# Designing a helical minibinder against a bacterial cupin

The target is a cupin from bacteria.

Target sequence: MNYEPINLADKFSKFSEHWSPKIIAQMNEYQFKLVKFQGEFVWHNHSDTDEVFIVIHGEMTIHFKDGDAIIKDGEMFIIPKGMEHKTSAQHECQAMLVEIAKTINTGDIVGEKTAIDGIWI

Starting binder: DPFIEELERQIEDFMAQLEEQRREELEKVGAGNPEGVAAVMKLSAAKVRYYMNMQLAALLRYLEDENDPDGGKKKKALAAALAQ

This is the structural model for those sequences.
């Protein structure tokens, strides 16, 4: 059992890429990811999963067809599956995502490794 | 299959939006700035990877949740291709 807490500031210091979520933990089927971003994504939706954004530093906006959610430092928002949205940040935003793990268990595929699991840091 | 058709439509729409966004960003940077062009392309590629991994995961969950005898085979083939 590792009793050391995960330090978010330390984890954020390990990468500089934008729009490239990094996995820091998994609890049951849910992964906790860190992401940095600035500027705009594009309109999209998640057909079968909800997604959580938690702003650690900065501020982000989630645009919906019928309104906006502005999420500030220390706040969180749950984007329901199927809701079309677009994320944006005027300045670099550092956020945590919580979402269902995208990794496939490939124990039945001899000699192969599934690469859809994101990058762990 | 309605799920697959909708997934394809969503991917096409995403790619069209991203191509337009990328085009606009490249116009602001200008062709005579190769470092700026590379940065735009790198960010655009990161957004594609982020989105495509999301859609791939959704597809794989869909294939596992069905009594489709071909679903497991397609999942293994896709997982093997991505491991490359």
């Amino acid at each position: 059992m590792n009793y050391e807490p995960i330090n978010l500031a330390d984890k954020f210091s390990k990468f500089s890429e934008h729009w490239s979520p990094k996995i820091i933990a998994q609890m049951n089927e849910y992964q906790f990811k860190l992401v940095k971003f600035q500027g705009e994504f594009v309109w999209h939706n998640h057909s079968d999963t909800d997604e959580v954004f938690i702003v650690i530093h900065g501020e982000m906006t989630i645009h919906f067809k019928d309104g906006d959610a502005i999420i500030k430092d220390g706040e969180m928002f749950i984007i329901p599956k199927g809701m079309e949205h677009k994320t944006s940040a005027q300045h670099e935003c550092q956020a945590m995502l919580v979402e269902i793990a995208k990794t496939i268990n490939t124990g039945d595929i001899v000699g192969e490794k599934t690469a859809i699991d994101g990058i762990w840091i | 299959d309605p799920f697959i058709e909708e997934l394809e439509r969503q991917i096409e729409d995403f790619m069209a939006q991203l191509e337009e966004q990328r085009r606009e960003e490249l116009e602001k940077v200008g062709a005579g700035n190769p470092e700026g062009v590379a940065a735009v392309m790198k960010l655009s590629a990161a957004k594609v990877r982020y989105y495509m991994n999301m859609q791939l995961a959704a597809l794989l969950r869909y294939l596992e949740d069905e009594n489709d005898p071909d679903g497991g085979k397609k999942k293994k083939a896709l997982a093997a291709a991505l491991a490359q």

Every structure and every verdict on binding below comes from computation on modelled complexes, not from measurement.

## Helices 1 and 2 near Val42, Lys102 and Ile116

The first variant, L18A/L56A, trims two leucines. Binder Leu18, on helix 1, only grazes the target's Val42, while Leu56, on helix 2, rests against the target's Ile116. The model sees essentially no change in binding, so the parent stays. Ala18 still grazes Val42, but Ala56 has no lasting contact. Losing that greasy contact appears to cost little here, perhaps because other binder leucines also cover Ile116.

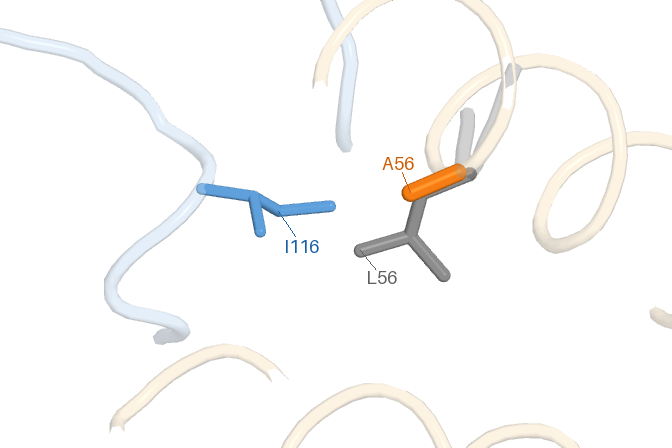
L56A beside the target's Ile116, with the old side chain in gray, the new one in orange and the target in blue. Each close-up shows one of several predicted models, with close polar atoms joined by dashes; the text goes by what most predictions agree on, which may be fewer bonds.

The next variant, L18M/A83L, enlarges the side chain at 83 and exchanges one hydrophobic residue for another at 18. Leu18 has its light touch on Val42; Ala83, near the end of helix 3, touches nothing steadily. Predicted binding is again about level, and the parent is kept. Met18 now packs against Val42, and Leu83 reaches the target's Thr114 and Ile116. The contacts don't say why this added hydrophobic surface brings no predicted gain.

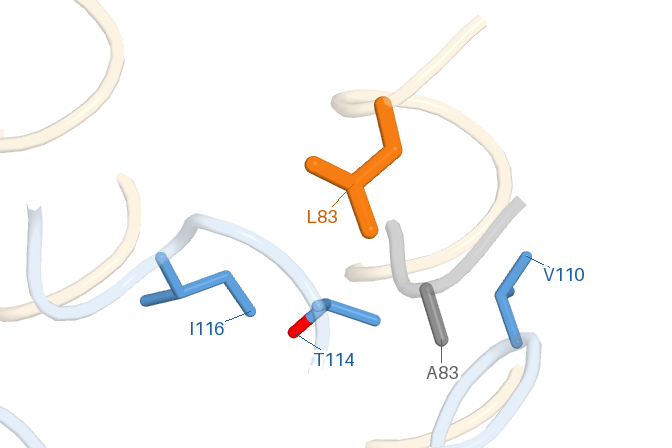
A83L near the target's Val110, Thr114 and Ile116, with the old binder laid onto the new pose.

L43T/A57G changes two helix 2 positions. Leu43 lightly touches the target's His18 and Trp19, and Ala57 sits against Lys102. This variant is predicted to bind more tightly and becomes the new parent. Both contacts actually thin out: Thr43 grazes only Trp19, and Gly57 just brushes Lys102. The smaller glycine may let the helix sit more comfortably there, but the two mutations are not separated.

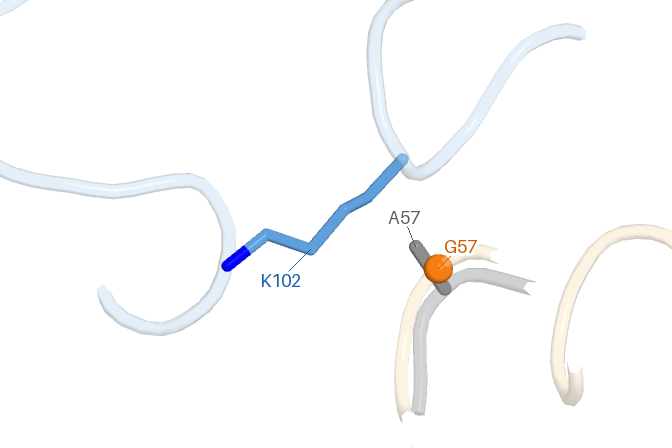
A57G beside the target's Lys102.

## Helix 2 across Trp19 and the His44–Asp48 loop

L18V/Y50E/Y51K/E64P reaches further along the interface. In the parent, Tyr50 lies against the target's Trp19, Pro21 and Phe41, and Tyr51 against His44. Leu18 and Glu64 make only light contacts, the latter with Ile104 and Asn105. The variant is far less likely to bind, by the model, and is dropped. It is not placed reliably, so no new contacts can be read. Charged side chains suit the greasy, aromatic surface under Tyr50 poorly, and proline tends to disrupt the middle of a helix; either could contribute.

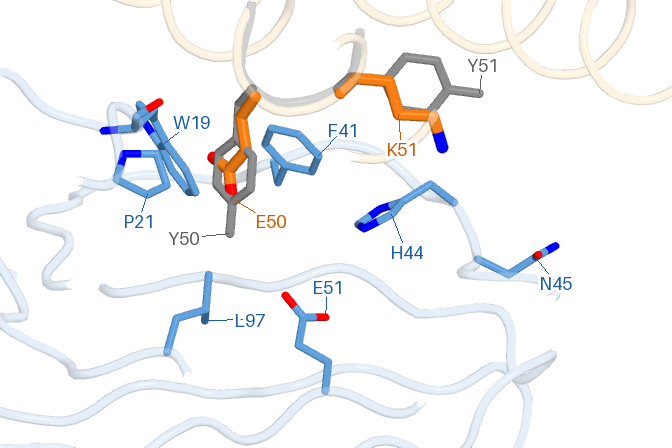
Y50E and Y51K laid onto the earlier design's pose, near the target's Trp19, Pro21, Phe41 and His44.

Q55K/A58E/N67D/A79L puts longer side chains at three positions and a charge in the loop after helix 2. Beforehand, only Ala58 comes near the target, grazing Asp48. This variant is predicted to bind more tightly and becomes the parent. Lys55 hydrogen-bonds to the backbone of the target's Asn45. Glu58 hydrogen-bonds to Ser47, both side chain and backbone, despite sitting close to the like-charged Asp48. Leu79 covers Thr106 and Ile116, while Asp67 touches nothing. Elsewhere, binder Lys75 gains hydrogen bonds to Thr103 and to the backbone of Asn105. The new polar and hydrophobic contacts plausibly help together, though none can be credited alone.

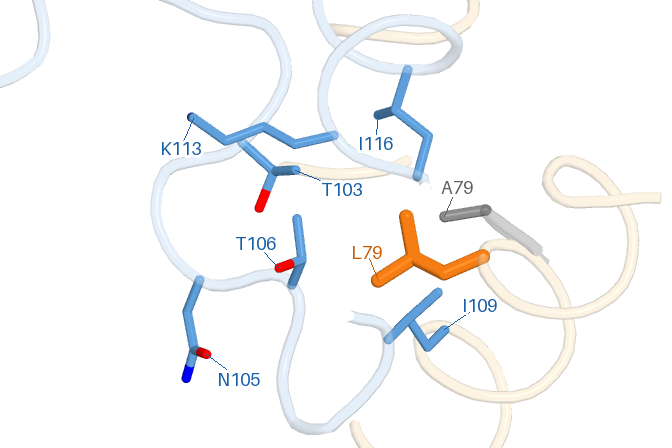
A79L near the target's Thr106, Ile109 and Ile116.

E58D/L60M tests two of these helix 2 positions. Glu58 holds Ser47 as just described, and Leu60 packs against the target's Thr103. The variant is predicted to bind more weakly, and the parent stands. Met60 keeps the Thr103 contact, but Asp58 loses both hydrogen bonds to Ser47 while remaining near Asp48. The likely reason is reach: aspartate is one carbon shorter than glutamate.

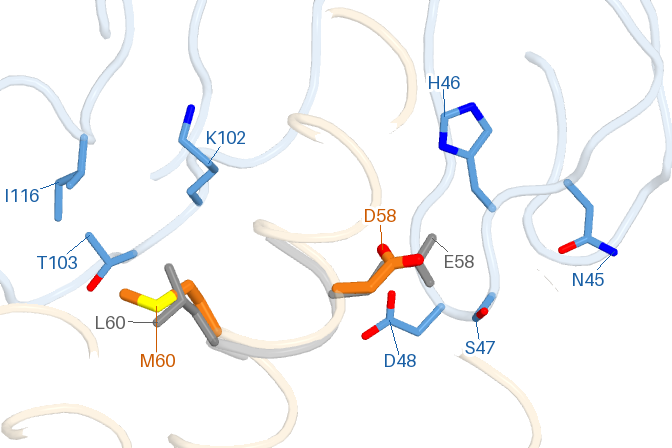
E58D and L60M near the target's His46, Ser47, Asp48 and Thr103.

## Helix 1 and Lys47 along Glu40–Trp43

In Q17W/K55S, helix 1 residue Gln17 starts out packed against the target's Val42 and Trp43, with a hydrogen bond to the backbone of Trp43. Lys55 holds the backbone of Asn45. The model predicts much weaker binding, and the variant is discarded. Trp17 shifts onto Glu40, Phe41 and Val42 without the hydrogen bond, and Ser55 has no steady contact. Binder Tyr51 also leaves His44 for Phe41 and Val42. Bulky tryptophan probably cannot fill glutamine's compact, polar role, but the loss at 55 may matter too.

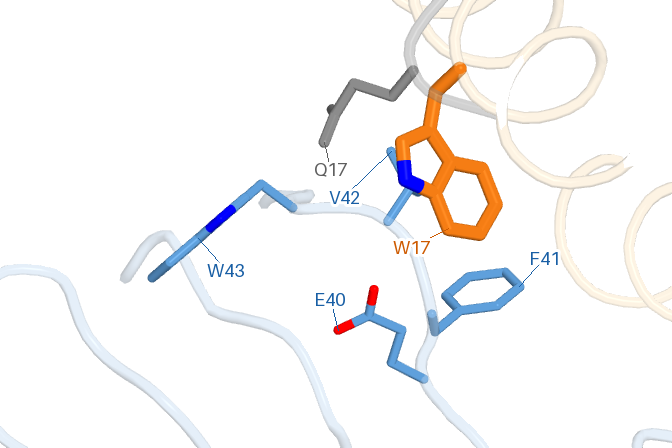
Q17W near the target's Glu40, Phe41, Val42 and Trp43.

K47F/Y50I/L60Q/K75T alters four contact residues. Lys47 lies on Trp19 and Phe41 and hydrogen-bonds to the backbone of Glu40; Tyr50 covers Trp19, Pro21 and Phe41; Leu60 touches Thr103; and Lys75 bonds to Thr103 and the backbone of Asn105. Weaker binding is predicted, so the parent remains. Phe47 and Ile50 keep the hydrophobic contacts, and Gln60 gains a hydrogen bond to the backbone of Thr103. However, the hydrogen bonds of Lys47 and Lys75 vanish and the whole pose shifts. Lost polar contacts are a reasonable explanation, shared among the mutations.

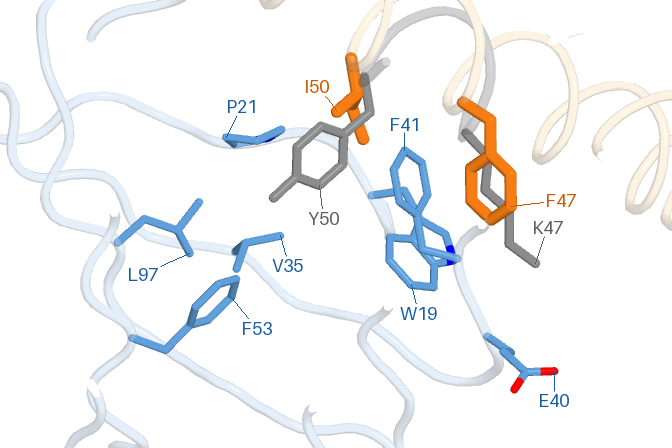
Y50I and K47F near the target's Trp19, Pro21, Glu40 and Phe41.

D13S/K47Q/E64D/L79K again includes Lys47. Of the others, Asp13 grazes the target's Trp43, Glu64 hydrogen-bonds to Thr103, and Leu79 packs on Thr106 and Ile116. This variant is less likely to bind, by the model, and is not carried forward. Gln47 retains all of lysine's listed contacts, whereas Ser13, Asp64 and Lys79 have no steady ones. A charged lysine in place of leucine fits poorly beside Ile116, which may be part of the cost.

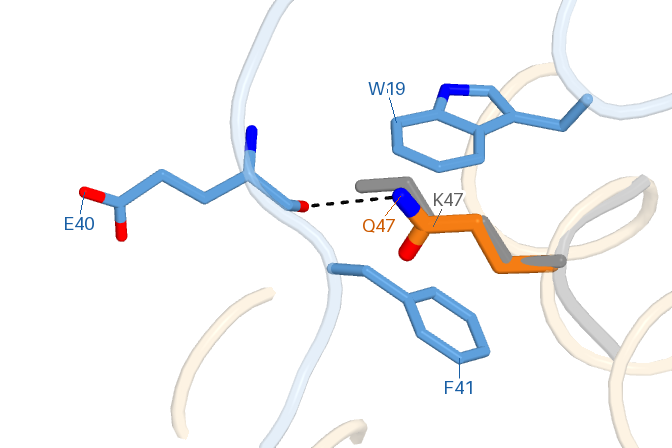
K47Q near the target's Trp19, Glu40 and Phe41.

## The loop into helix 3, and helix 3 itself

D68V/G72P sits away from the target: Asp68 is in the loop between helices 2 and 3, Gly72 is in helix 3 close to its start, and neither makes contact. The variant is predicted to bind more tightly and becomes the parent. Val68 and Pro72 still touch nothing, but binder Leu60 now meets the target's Lys102, and Glu64 packs on Thr103 and hydrogen-bonds to the backbone of Ile104. Proline restricts backbone motion, so a steadier helix connection is possible; the contacts cannot prove it.

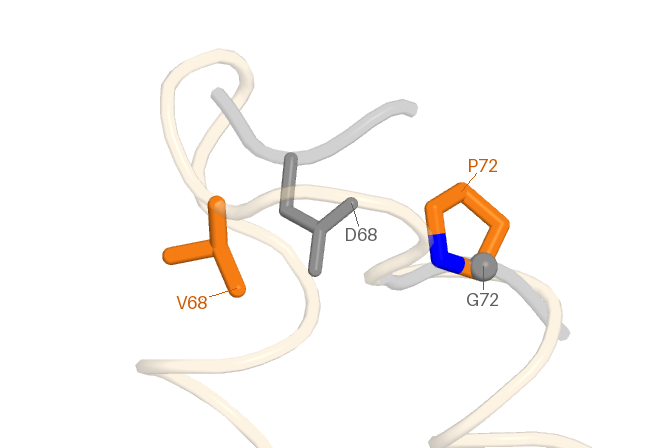
D68V and G72P, with no target residue close enough to be drawn.

E58K/L79A returns to two contact positions. Glu58 now touches His46 as well as holding Ser47, and Leu79 packs on the target's Ile109 and Ile116. Much weaker binding is predicted, and the parent is retained. Lys58 keeps a hydrogen bond to Ser47's side chain and lies against Asp48, but loses His46 and the Ser47 backbone. Ala79 only brushes Ile109. Its small side chain covers less hydrophobic surface, a likely contributor alongside the change at 58.

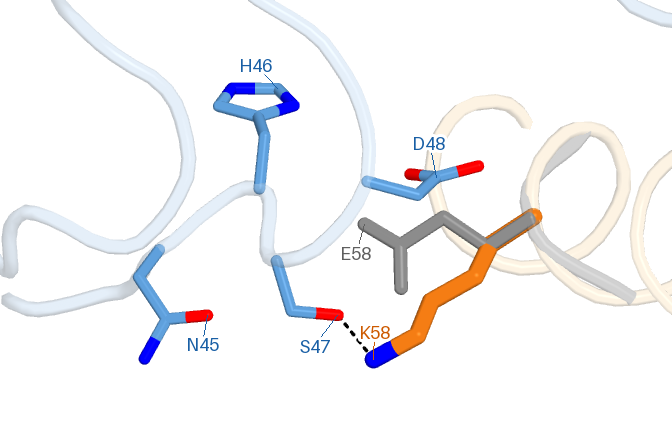
E58K near the target's His46, Ser47 and Asp48.

K75V/K76R changes neighbors on helix 3. Lys75 hydrogen-bonds to Thr103 and the backbone of Asn105, while Lys76 just grazes the target's Asp108. The model favors the parent, predicting weaker binding for the variant. Neither Val75 nor Arg76 keeps a steady contact. Valine's side chain cannot hydrogen-bond, which probably accounts for some of the loss.

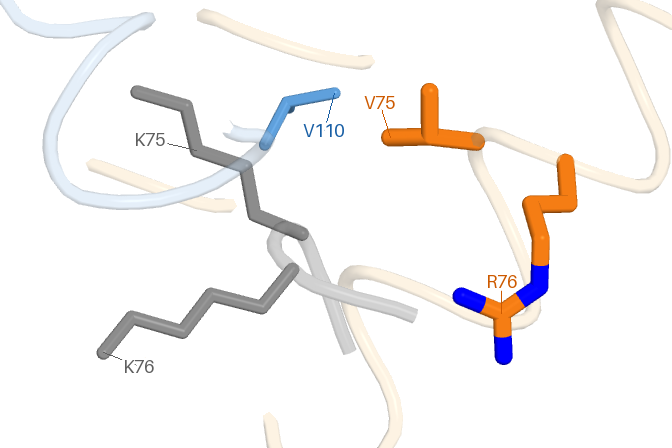
K75V and K76R near the target's Val110, with the old binder laid onto the new pose.

## Helix 2 from Trp19 to Asp48, revisited

E8L/E58R pairs helix 1 residue Glu8, which has no target contact, with Glu58 and its hold on His46 and Ser47. The variant is predicted to bind more weakly, so the parent stays. Leu8 still touches nothing. Arg58 forms a salt bridge with the target's Asp48 and keeps a hydrogen bond to Ser47's side chain, but loses His46 and the Ser47 backbone. Opposite charge alone apparently does not repay those losses.

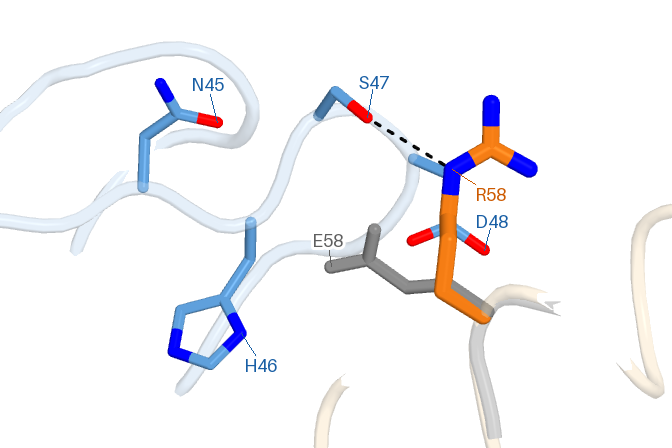
E58R near the target's His46, Ser47 and Asp48.

A46Y/M54L/K76R/L79F reshapes several side chains. Ala46 sits against Trp19; Met54 spans the target's Phe41, His44 and His46; Lys76 grazes Asp108; and Leu79 covers Ile109 and Ile116. Binding is predicted to weaken, and the variant goes no further. Tyr46 spreads onto Glu17, Trp19 and Ser20, and Arg76 packs on Ile109. Leu54 keeps only His46, and Phe79 trades Ile109 for Glu112. Changed size and shape may upset the fit, with no single mutation identifiable as the cause.

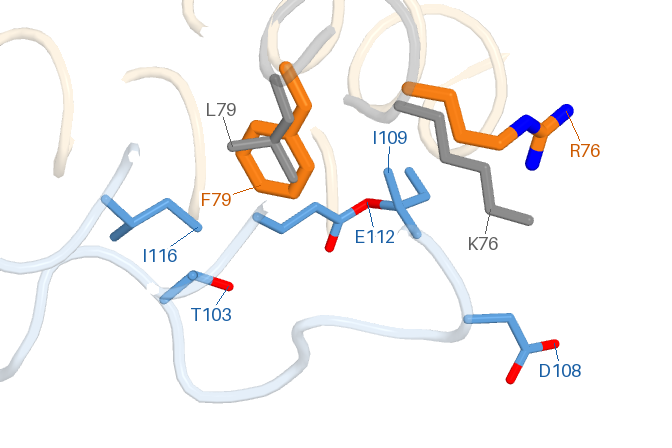
L79F and K76R near the target's Asp108, Ile109, Glu112 and Ile116.

K47R/K75R swaps two lysines for arginines, conserving charge. Lys47 has its contacts with Trp19, Phe41 and the Glu40 backbone; Lys75 has its hydrogen bonds to Thr103 and the Asn105 backbone. The variant is nonetheless less likely to bind, by the model, and the parent holds. Both arginines reproduce those contacts. Elsewhere, binder Ala46, Leu60 and Glu64 lose packing against Trp19, Lys102 and Thr103. Arginine's larger head group may disturb the fit, but the contacts leave this unsettled.

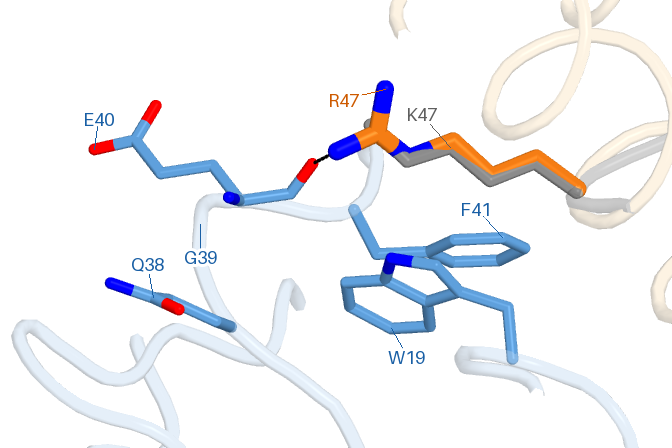
K47R near the target's Trp19, Glu40 and Phe41.

R23N/K47P/G57A/E58L combines Arg23, which touches nothing, with three helix 2 positions: Lys47 and Glu58 in their established roles, and Gly57 brushing Lys102. Much weaker binding is predicted, and the parent is unchanged. The model gives no dependable placement, so the new contacts are unknown. Proline within helix 2 is a plausible culprit, and Leu58 cannot replace glutamate's hydrogen bonds.

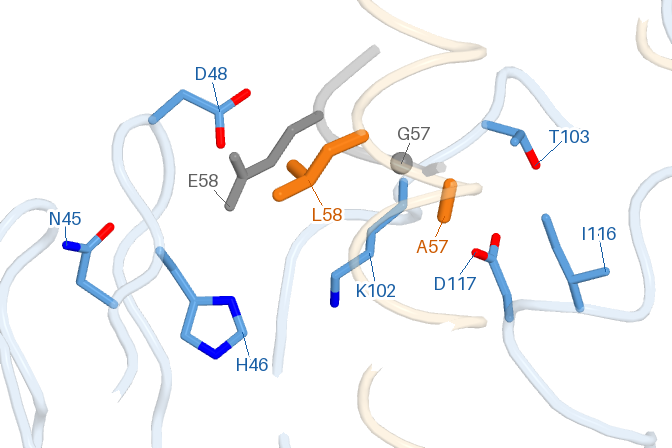
E58L and G57A near the target's His46, Asp48, Lys102 and Thr103.

## The final design

The best design is the D68V/G72P variant, which also carries L43T, A57G, Q55K, A58E, N67D and A79L. It is predicted to bind much more tightly than the starting binder.

Final binder: DPFIEELERQIEDFMAQLEEQRREELEKVGAGNPEGVAAVMKTSAAKVRYYMNMKLGELLRYLEDEDVPDGPKKKKALLAALAQ

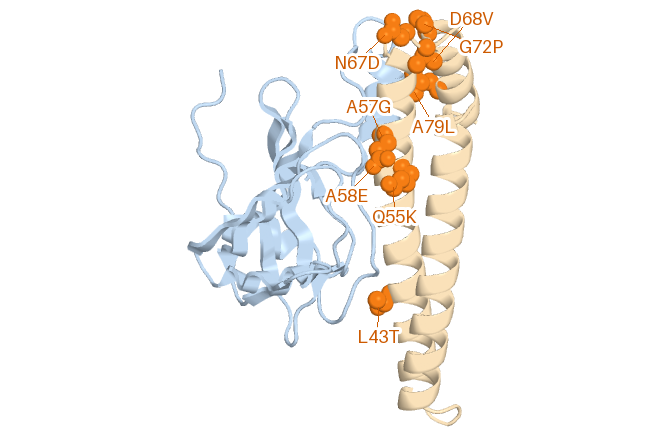
The whole final complex, with the target in pale blue, the binder in pale orange and the side chains that differ from the start as orange spheres.

## What this target wants from a binder

The predictions favor a helix 2 that is aromatic and hydrophobic at one end and polar at the other. Tyr50 covers Trp19, Pro21 and Phe41, and Met54 spans Phe41, His44 and His46. Lysine is the best residue seen at 47, although glutamine and arginine keep its contacts, so its advantage is not explained.

Position 58 favors glutamate, long enough to hydrogen-bond to Ser47. Aspartate, lysine, arginine and leucine all appear in weaker variants, always with other mutations. Matching Asp48 with a positive charge is therefore not enough.

On helix 1, a compact polar residue such as Gln17 looks preferable to tryptophan beside Val42 and Trp43. On helix 3, Lys75 supplies hydrogen bonds, and threonine, valine and arginine there all occur in weaker variants. Leucine suits 79, facing Ile109 and Ile116; lysine, alanine and phenylalanine fare worse in combination.

It seems wise to avoid proline inside helix 2, since both variants containing it lose a dependable pose, though other mutations accompany it. Near the start of helix 3, proline belongs to an improved pair. That pair also shows that residues without target contacts can matter, while extra hydrophobic contact, as at 83, does not guarantee a predicted gain.